A minibinder for a PIN family toxin component

The target is a putative PIN family toxin component of a toxin-antitoxin system from unclassified Candidatus Hydrogenedentes, possibly a single domain: MFRVVIDTNIFFSAFLGGKPQKTVIRALRNDTLLISPALRSEILRVPAMISDKLGVLLFNEAGAYIEELLQHFQMVNVRRHIVLCRDPADDLLLCLAASGNADFIVTGDKDLLSLTSEELLRHGVRAKIIRPAEYLEIPHVS

The starting binder has 64 residues: NLLKEKQPKFMKALAKLNDDQAAEVAEAFGIDEDIDFDDDLPEGLSQAEIMRIRAQRFMEELSQ

Here is the predicted structure of the unmutated complex.
């Protein structure tokens, strides 16, 4: 029903429980999660970094699971270049949301959450930027 | 279900982590300090055990 972007921190926090976990489960069951090649690469760097840092090849299995999970996201070809945030990683989420016509960006990042609807619309982003708790409060038909 | 097929290997990887390694994984995940853990885990579990239980619950929900 909704087209949803989640940031990398929410994605990985889902493996550790709480509202991020409920958010990702709900979005996969009831909505469409969006992803871009750039966001996919950012996500997949995390298990690779863990394997390198810990010297443990076992985290290749985490990468394989995450690759399969991301096959359930809808790939978006990003055609926008937005420079708005202090952190280029946040601009990547905005580019994805604009190109994919997202309804929501779910994040805990205060810099993203501070952006006004007027600023977002000027850059072609109609998505509302909300926290996991706010996403979970939206009524859904199961 | 390919997620269900891959879950045991991921869980086996998590089972090999000690507490220091589990903390490194959590840090690398970039954990938001606003995470509200609302679970009824038994007392006395190590950090690695807690991580495994929570990750397993997630993956089981995704696999149905």
């Amino acid at each position: 029903m909704f087209r949803v972007v989640i940031d990398t921190n929410i994605f990985f926090s889902a493996f550790l429980g709480g509202k991020p976990q409920k958010t990702v489960i709900r979005a996969l069951r009831n909505d469409t999660l969006l992803i871009s090649p750039a966001l996919r690469s950012e996500i997949l760097r995390v298990p690779a970094m863990i394997s390198d840092k810990l010297g443990v090849l076992l985290f290749n299995e985490a990468g394989a699971y995450i690759e399969e999970l991301l096959q359930h996201f809808q790939m978006v070809n990003v055609r926008r270049h937005i420079v708005l945030c202090r952190d280029p990683a946040d601009d990547l989420l905005l580019c994805l949301a604009a190109s994919g016509n997202a309804d929501f960006i779910v994040t805990g990042d205060k810099d993203l959450l501070s952006l006004t609807s007027e600023e977002l619309l000027r850059h072609g982003v109609r998505a509302k930027i909300i926290r996991p708790a706010e996403y979970l409060e939206i009524p859904h038909v199961s | 279900n390919l997620l269900k097929e891959k879950q045991p290997k991921f869980m086996k990887a998590l089972a090999k982590l000690n507490d220091d390694q589990a903390a490194e994984v959590a840090e690398a995940f970039g954990i938001d300090e606003d995470i509200d853990f609302d679970d009824d885990l038994p007392e006395g579990l190590s950090q690695a055990e807690i991580m495994r239980i929570r990750a397993q619950r997630f993956m089981e929900e995704l696999s149905q």

The site is largely helical and nonpolar, with charged edges. The binder's first helix lies along target Leu58, Ala62 and Tyr65, its second covers Phe12, Ile50 and Leu54, and its third meets Phe15, Ile25 and Arg29. A binder loop passes target Leu16. All structures and changes in binding described here are inferred by computation, not observed. Each variant is built on, and compared with, the best design so far, called the incumbent.

F10K+D36E greatly reduces predicted binding. The variant has no reliable pose. Binder Phe10 originally rests against target Phe15, Ala62 and Tyr65, where burying a charged lysine is probably costly, though the loop substitution may also contribute.

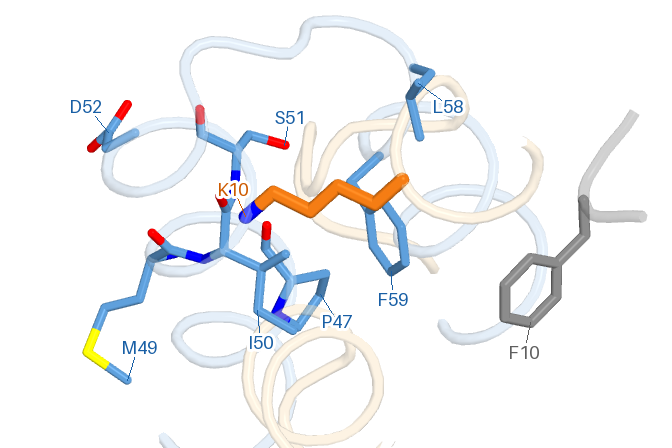
F10K overlaid on the earlier pose near target Ile50, Leu58 and Phe59, with the old side chain gray, the new orange and the target blue. Dashes in these pictures mark polar contacts in a single prediction; the text counts only contacts that most of the models share.

With K9W+A26W+A28Y, predicted affinity falls steeply. The replaced residues lie by target Glu61, Leu16 and Ile50, respectively. No dependable pose emerges, and three added aromatic side chains may crowd the first two helices.

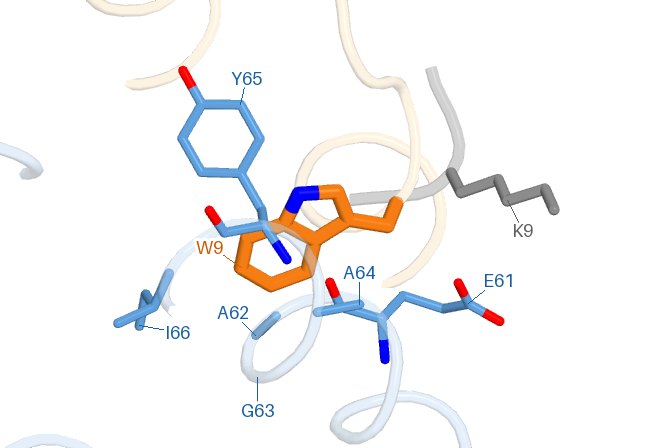
K9W overlaid on the earlier pose, with target Glu61, Ala64 and Tyr65.

A13F+I35L improves predicted binding and becomes the incumbent. In the first helix, Phe13 keeps alanine's contact with target Leu58 and adds Phe59. In the loop, Leu35 settles against target Leu16 and Pro20, where isoleucine only grazes the surface. Either gain in nonpolar contact could be responsible.

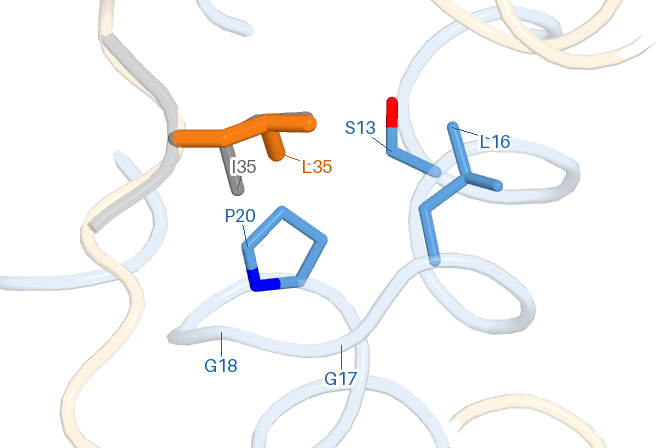
I35L beside target Leu16 and Pro20.

Predicted affinity falls sharply with L17Y+L35M+E61S. Binder Tyr17 leans on target Leu54, and Met35 trades target Leu16 for Ser13. Binder Ser61 loses the salt bridge to target Arg29 but retains the backbone hydrogen bond. These modest changes do not clearly explain so large a fall.

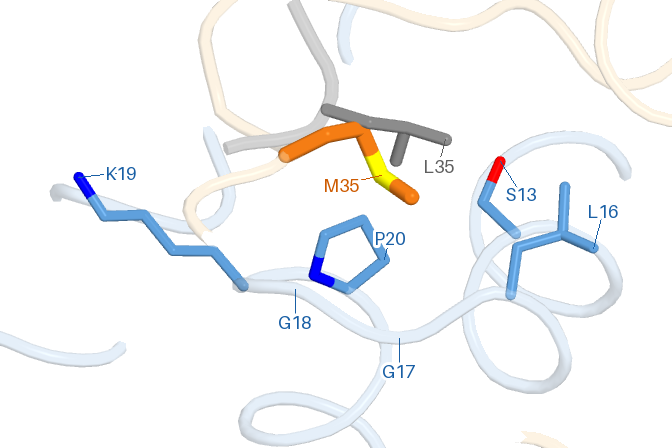
L35M with target Ser13, Leu16 and Pro20.

K9L+L35F leaves predicted binding essentially unchanged, and the incumbent stays. Binder Leu9 touches target Glu61, as lysine does. Phe35 gives up target Leu16 while reaching Ile10, Ser13, Gly108 and Pro132, so a wider footprint need not bring an advantage.

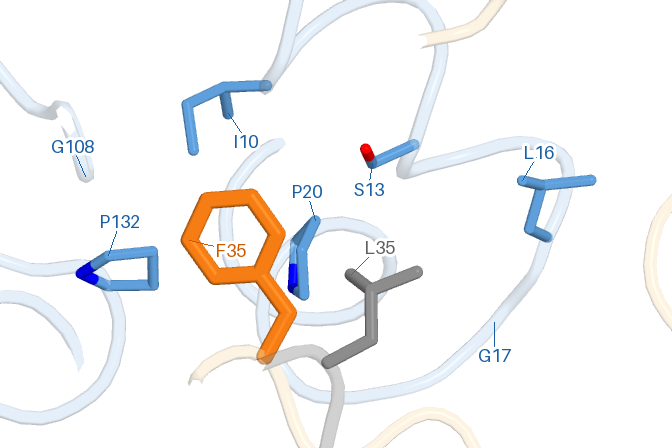
L35F among target Ile10, Ser13, Pro20 and Pro132.

For L3W+R54V+M59A+L62W, predicted binding is greatly reduced. The pose shifts, moving binder position 3 from the target's Tyr65 to His72 stretch toward Ala14, Phe15, Gln21 and Val24, the patch previously held by the third helix. That helix's three new residues make little or no contact, which suggests that an anchor is lost.

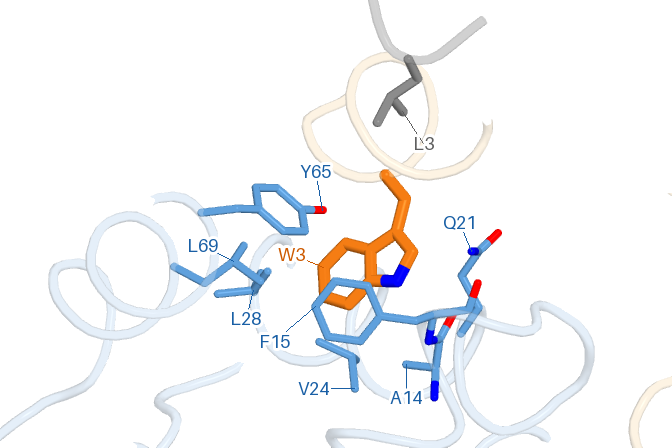
L3W with target Phe15, Gln21 and Tyr65, the old binder overlaid on the new pose.

K9H+F10Y+E24F also brings a large fall in predicted affinity. Binder His9 remains against target Glu61. Tyr10 carries a hydroxyl into the nonpolar patch at target Phe15 and Ala62, while Phe24 replaces a salt bridge to target Lys53 with packing. The hydroxyl, the missing charge pair or both may be costly.

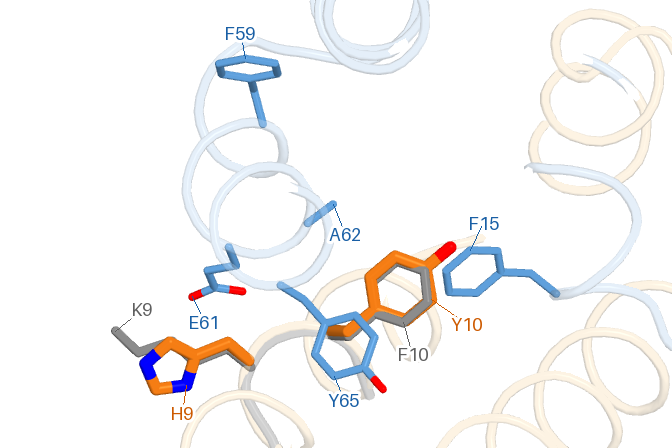
F10Y+K9H near target Phe15, Glu61, Ala62 and Tyr65.

Predicted binding is much reduced by F13W+F58M. The variant cannot be placed with confidence. In the incumbent's third helix, Phe58 fits among target Ala14, Phe15, Gln21, Val24 and Ile25. Methionine may fill that space poorly, or tryptophan may be too bulky beside target Leu58.

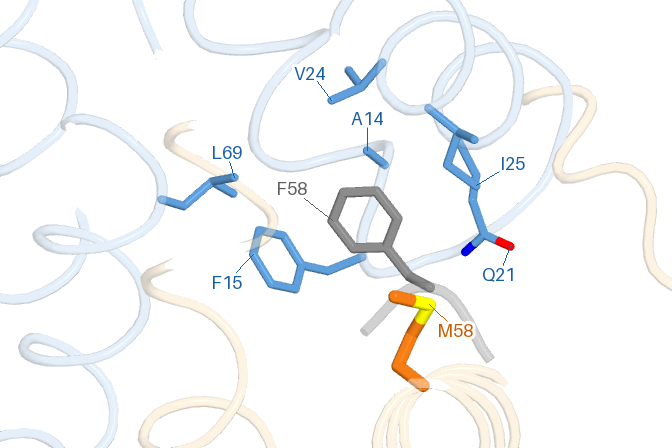
F58M overlaid on the earlier pose, with target Phe15, Val24 and Ile25.

With L3K+A55T+M59V, predicted affinity falls far below the incumbent's. Binder Thr55 adds a hydrogen bond to the backbone of target Phe15, and Val59 still meets target Tyr65. Lys3, however, loses leucine's hold on target Tyr65, Glu68, Leu69 and His72, which plausibly outweighs the new bond.

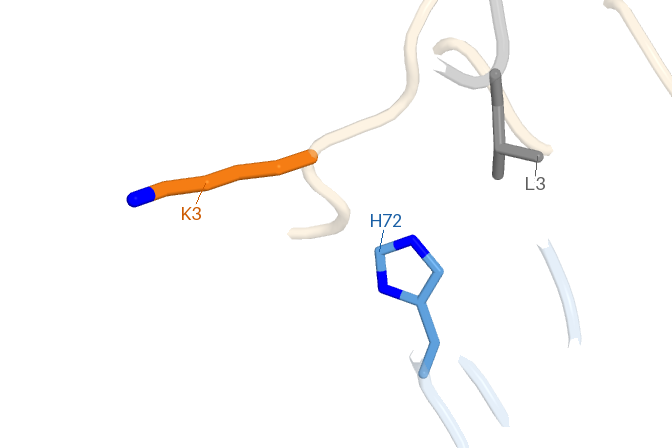
L3K near target His72, the old binder overlaid on the new pose.

Predicted affinity rises with K9E+F13A+A28M+F37Y, and all four are carried forward. Binder Met28 meets target Lys53 instead of Ile50, and Glu9 sits against target Glu61. The restored Ala13 only brushes the target, and Tyr37 has no stable contact in this model. The contacts offer no clear reason for the gain, but binder Phe13 appears dispensable.

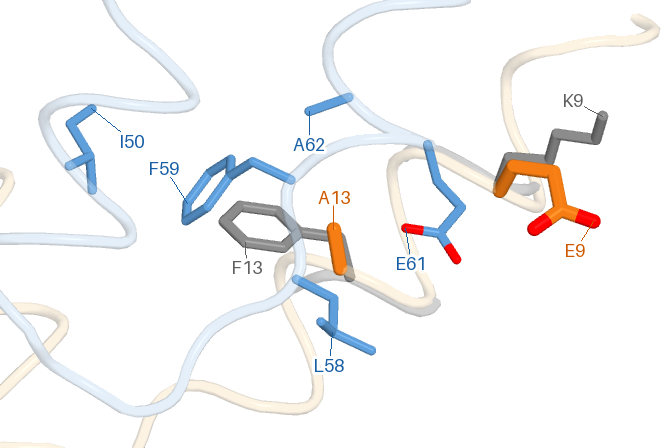
F13A+K9E with target Leu58, Phe59 and Glu61.

L2K+F29N+D34N+D36L reduces predicted binding. Binder Lys2 still touches target Glu68, and the two loop positions lose only glancing contacts. The likelier cause is in the second helix, where Phe29 spans target Asn9, Phe12, Ser13, Val46 and Ile50, but the smaller, polar asparagine keeps only Phe12.

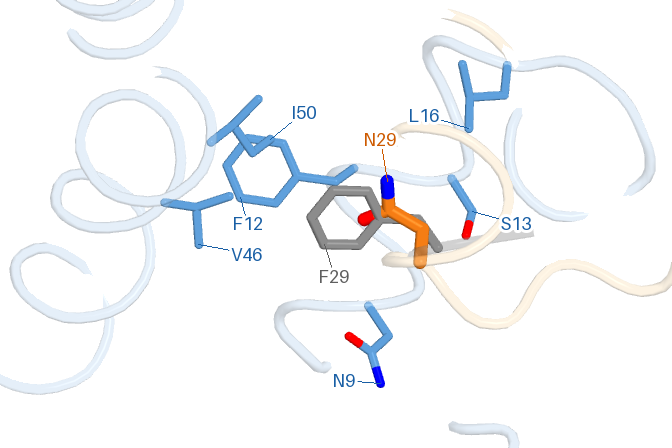
F29N among target Phe12, Val46 and Ile50.

For L3F+Q21L+A26R+F29W, predicted affinity falls steeply. No trustworthy pose remains to explain it. Binder Leu3 and Phe29 are already well surrounded and may lack room to grow, while arginine would place a charge near target Leu16.

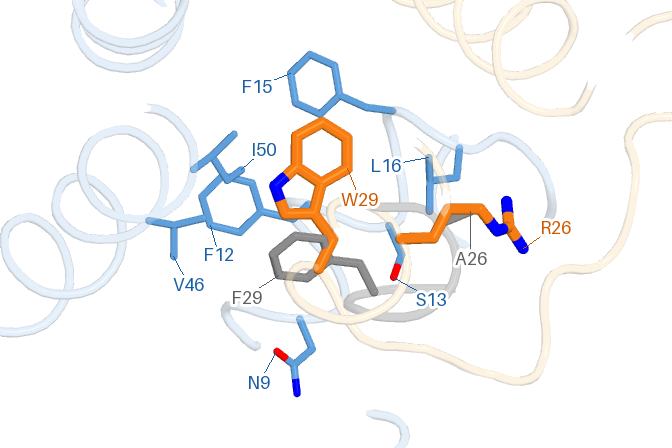
F29W+A26R overlaid on the earlier pose, with target Phe12, Leu16 and Ile50.

K6S+Q21F+E61D strongly reduces predicted binding. The pose is again uncertain. Serine probably cannot match the reach of binder Lys6 across target Ala64, Tyr65 and Glu68, but the new ring near target Leu54 or the shorter acid near Arg29 could also matter.

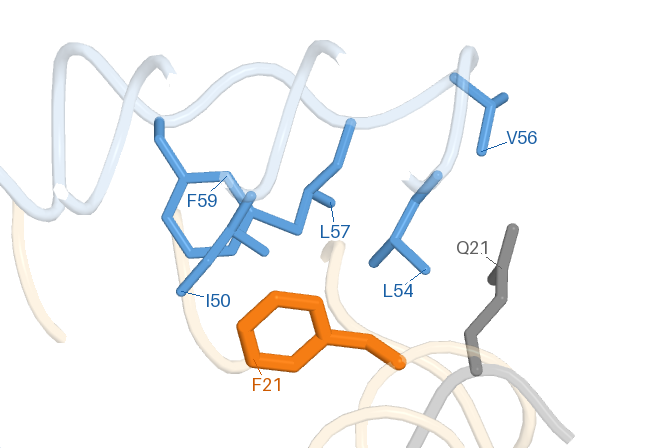
Q21F overlaid on the earlier pose, with target Ile50, Leu54 and Phe59.

Predicted binding is improved by F10M+I31Y+R54K, giving a new incumbent. Binder Met10 keeps a nonpolar side chain against target Phe15 and Ala62. In the loop, Tyr31 reaches target Leu16, where the preceding isoleucine has no stable contact. Binder Lys54 preserves arginine's contacts and adds a hydrogen bond to the Leu16 backbone. A closer fit around this target leucine may underlie the gain.

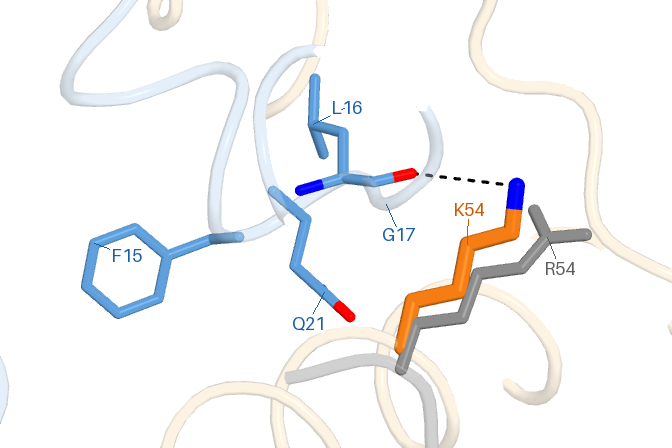
R54K beside target Leu16, Gly17 and Gln21.

With E9L+E33P+E61A, predicted affinity rises, and the variant replaces the incumbent. Binder Leu9 removes a negative charge next to target Glu61, probably easing repulsion. Pro33 stays clear of the target but may stiffen the loop. Binder Ala61 keeps its contact with target Ile25 and its backbone hydrogen bond to Arg29, so the lost salt bridge seems unnecessary.

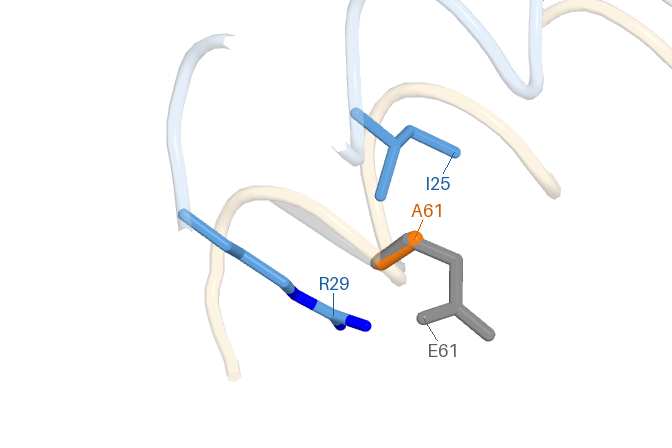
E61A with target Ile25 and Arg29.

L9F+L62F reduces predicted binding. Binder Phe9 adds target Ala64, but Phe62 retains only target Leu28, losing Ile25 and Leu69. A branched leucine may fit between these aliphatic side chains better than a flat ring does.

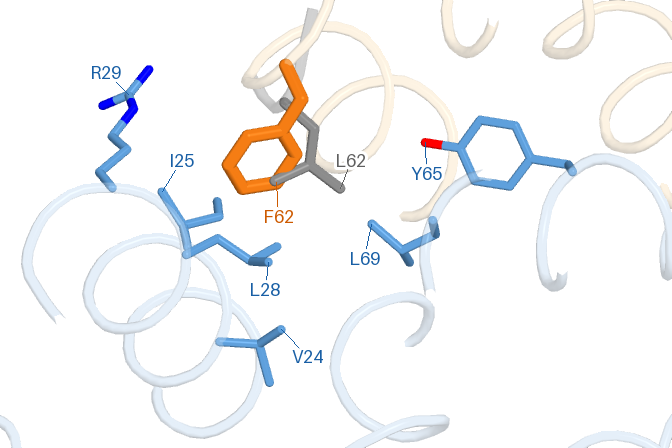
L62F near target Ile25, Leu28 and Leu69.

The best design overall carries K9L+F10M+A28M+I31Y+E33P+I35L+F37Y+R54K+E61A. Its predicted binding is greatly improved over the start, and its interface is modelled with confidence. Its sequence is: NLLKEKQPLMMKALAKLNDDQAAEVAEMFGYDPDLDYDDDLPEGLSQAEIMRIKAQRFMEALSQ

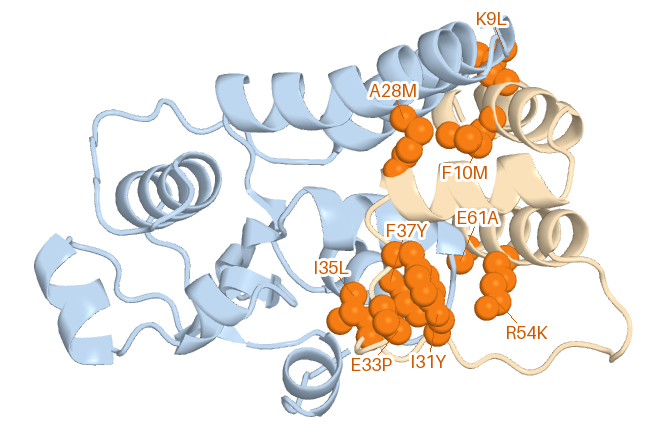
The final complex, with the target pale blue, the binder pale orange and side chains that differ from the start as orange spheres.

The predictions favor nonpolar anchors on all three binder helices. Leu3 lies against target Tyr65 and Leu69, and Met10 or Phe10 against target Phe15 and Ala62. Phe29 covers target Phe12, Val46 and Ile50, while Phe58 and Leu62 flank target Ile25. Around these, the favored design has Tyr31 and Lys54 at target Leu16, acidic Glu24 and Asp36 opposite target Lys53 and Lys19, and uncharged Leu9 beside target Glu61. Alanine suffices at binder positions 13 and 61.

Because every variant combines substitutions, these assignments remain inferences. On that basis, the predictions disfavor charged or polar groups at binder positions 3, 10 and 29, larger side chains at 3, 29 and 62, and removal of the ring at 58.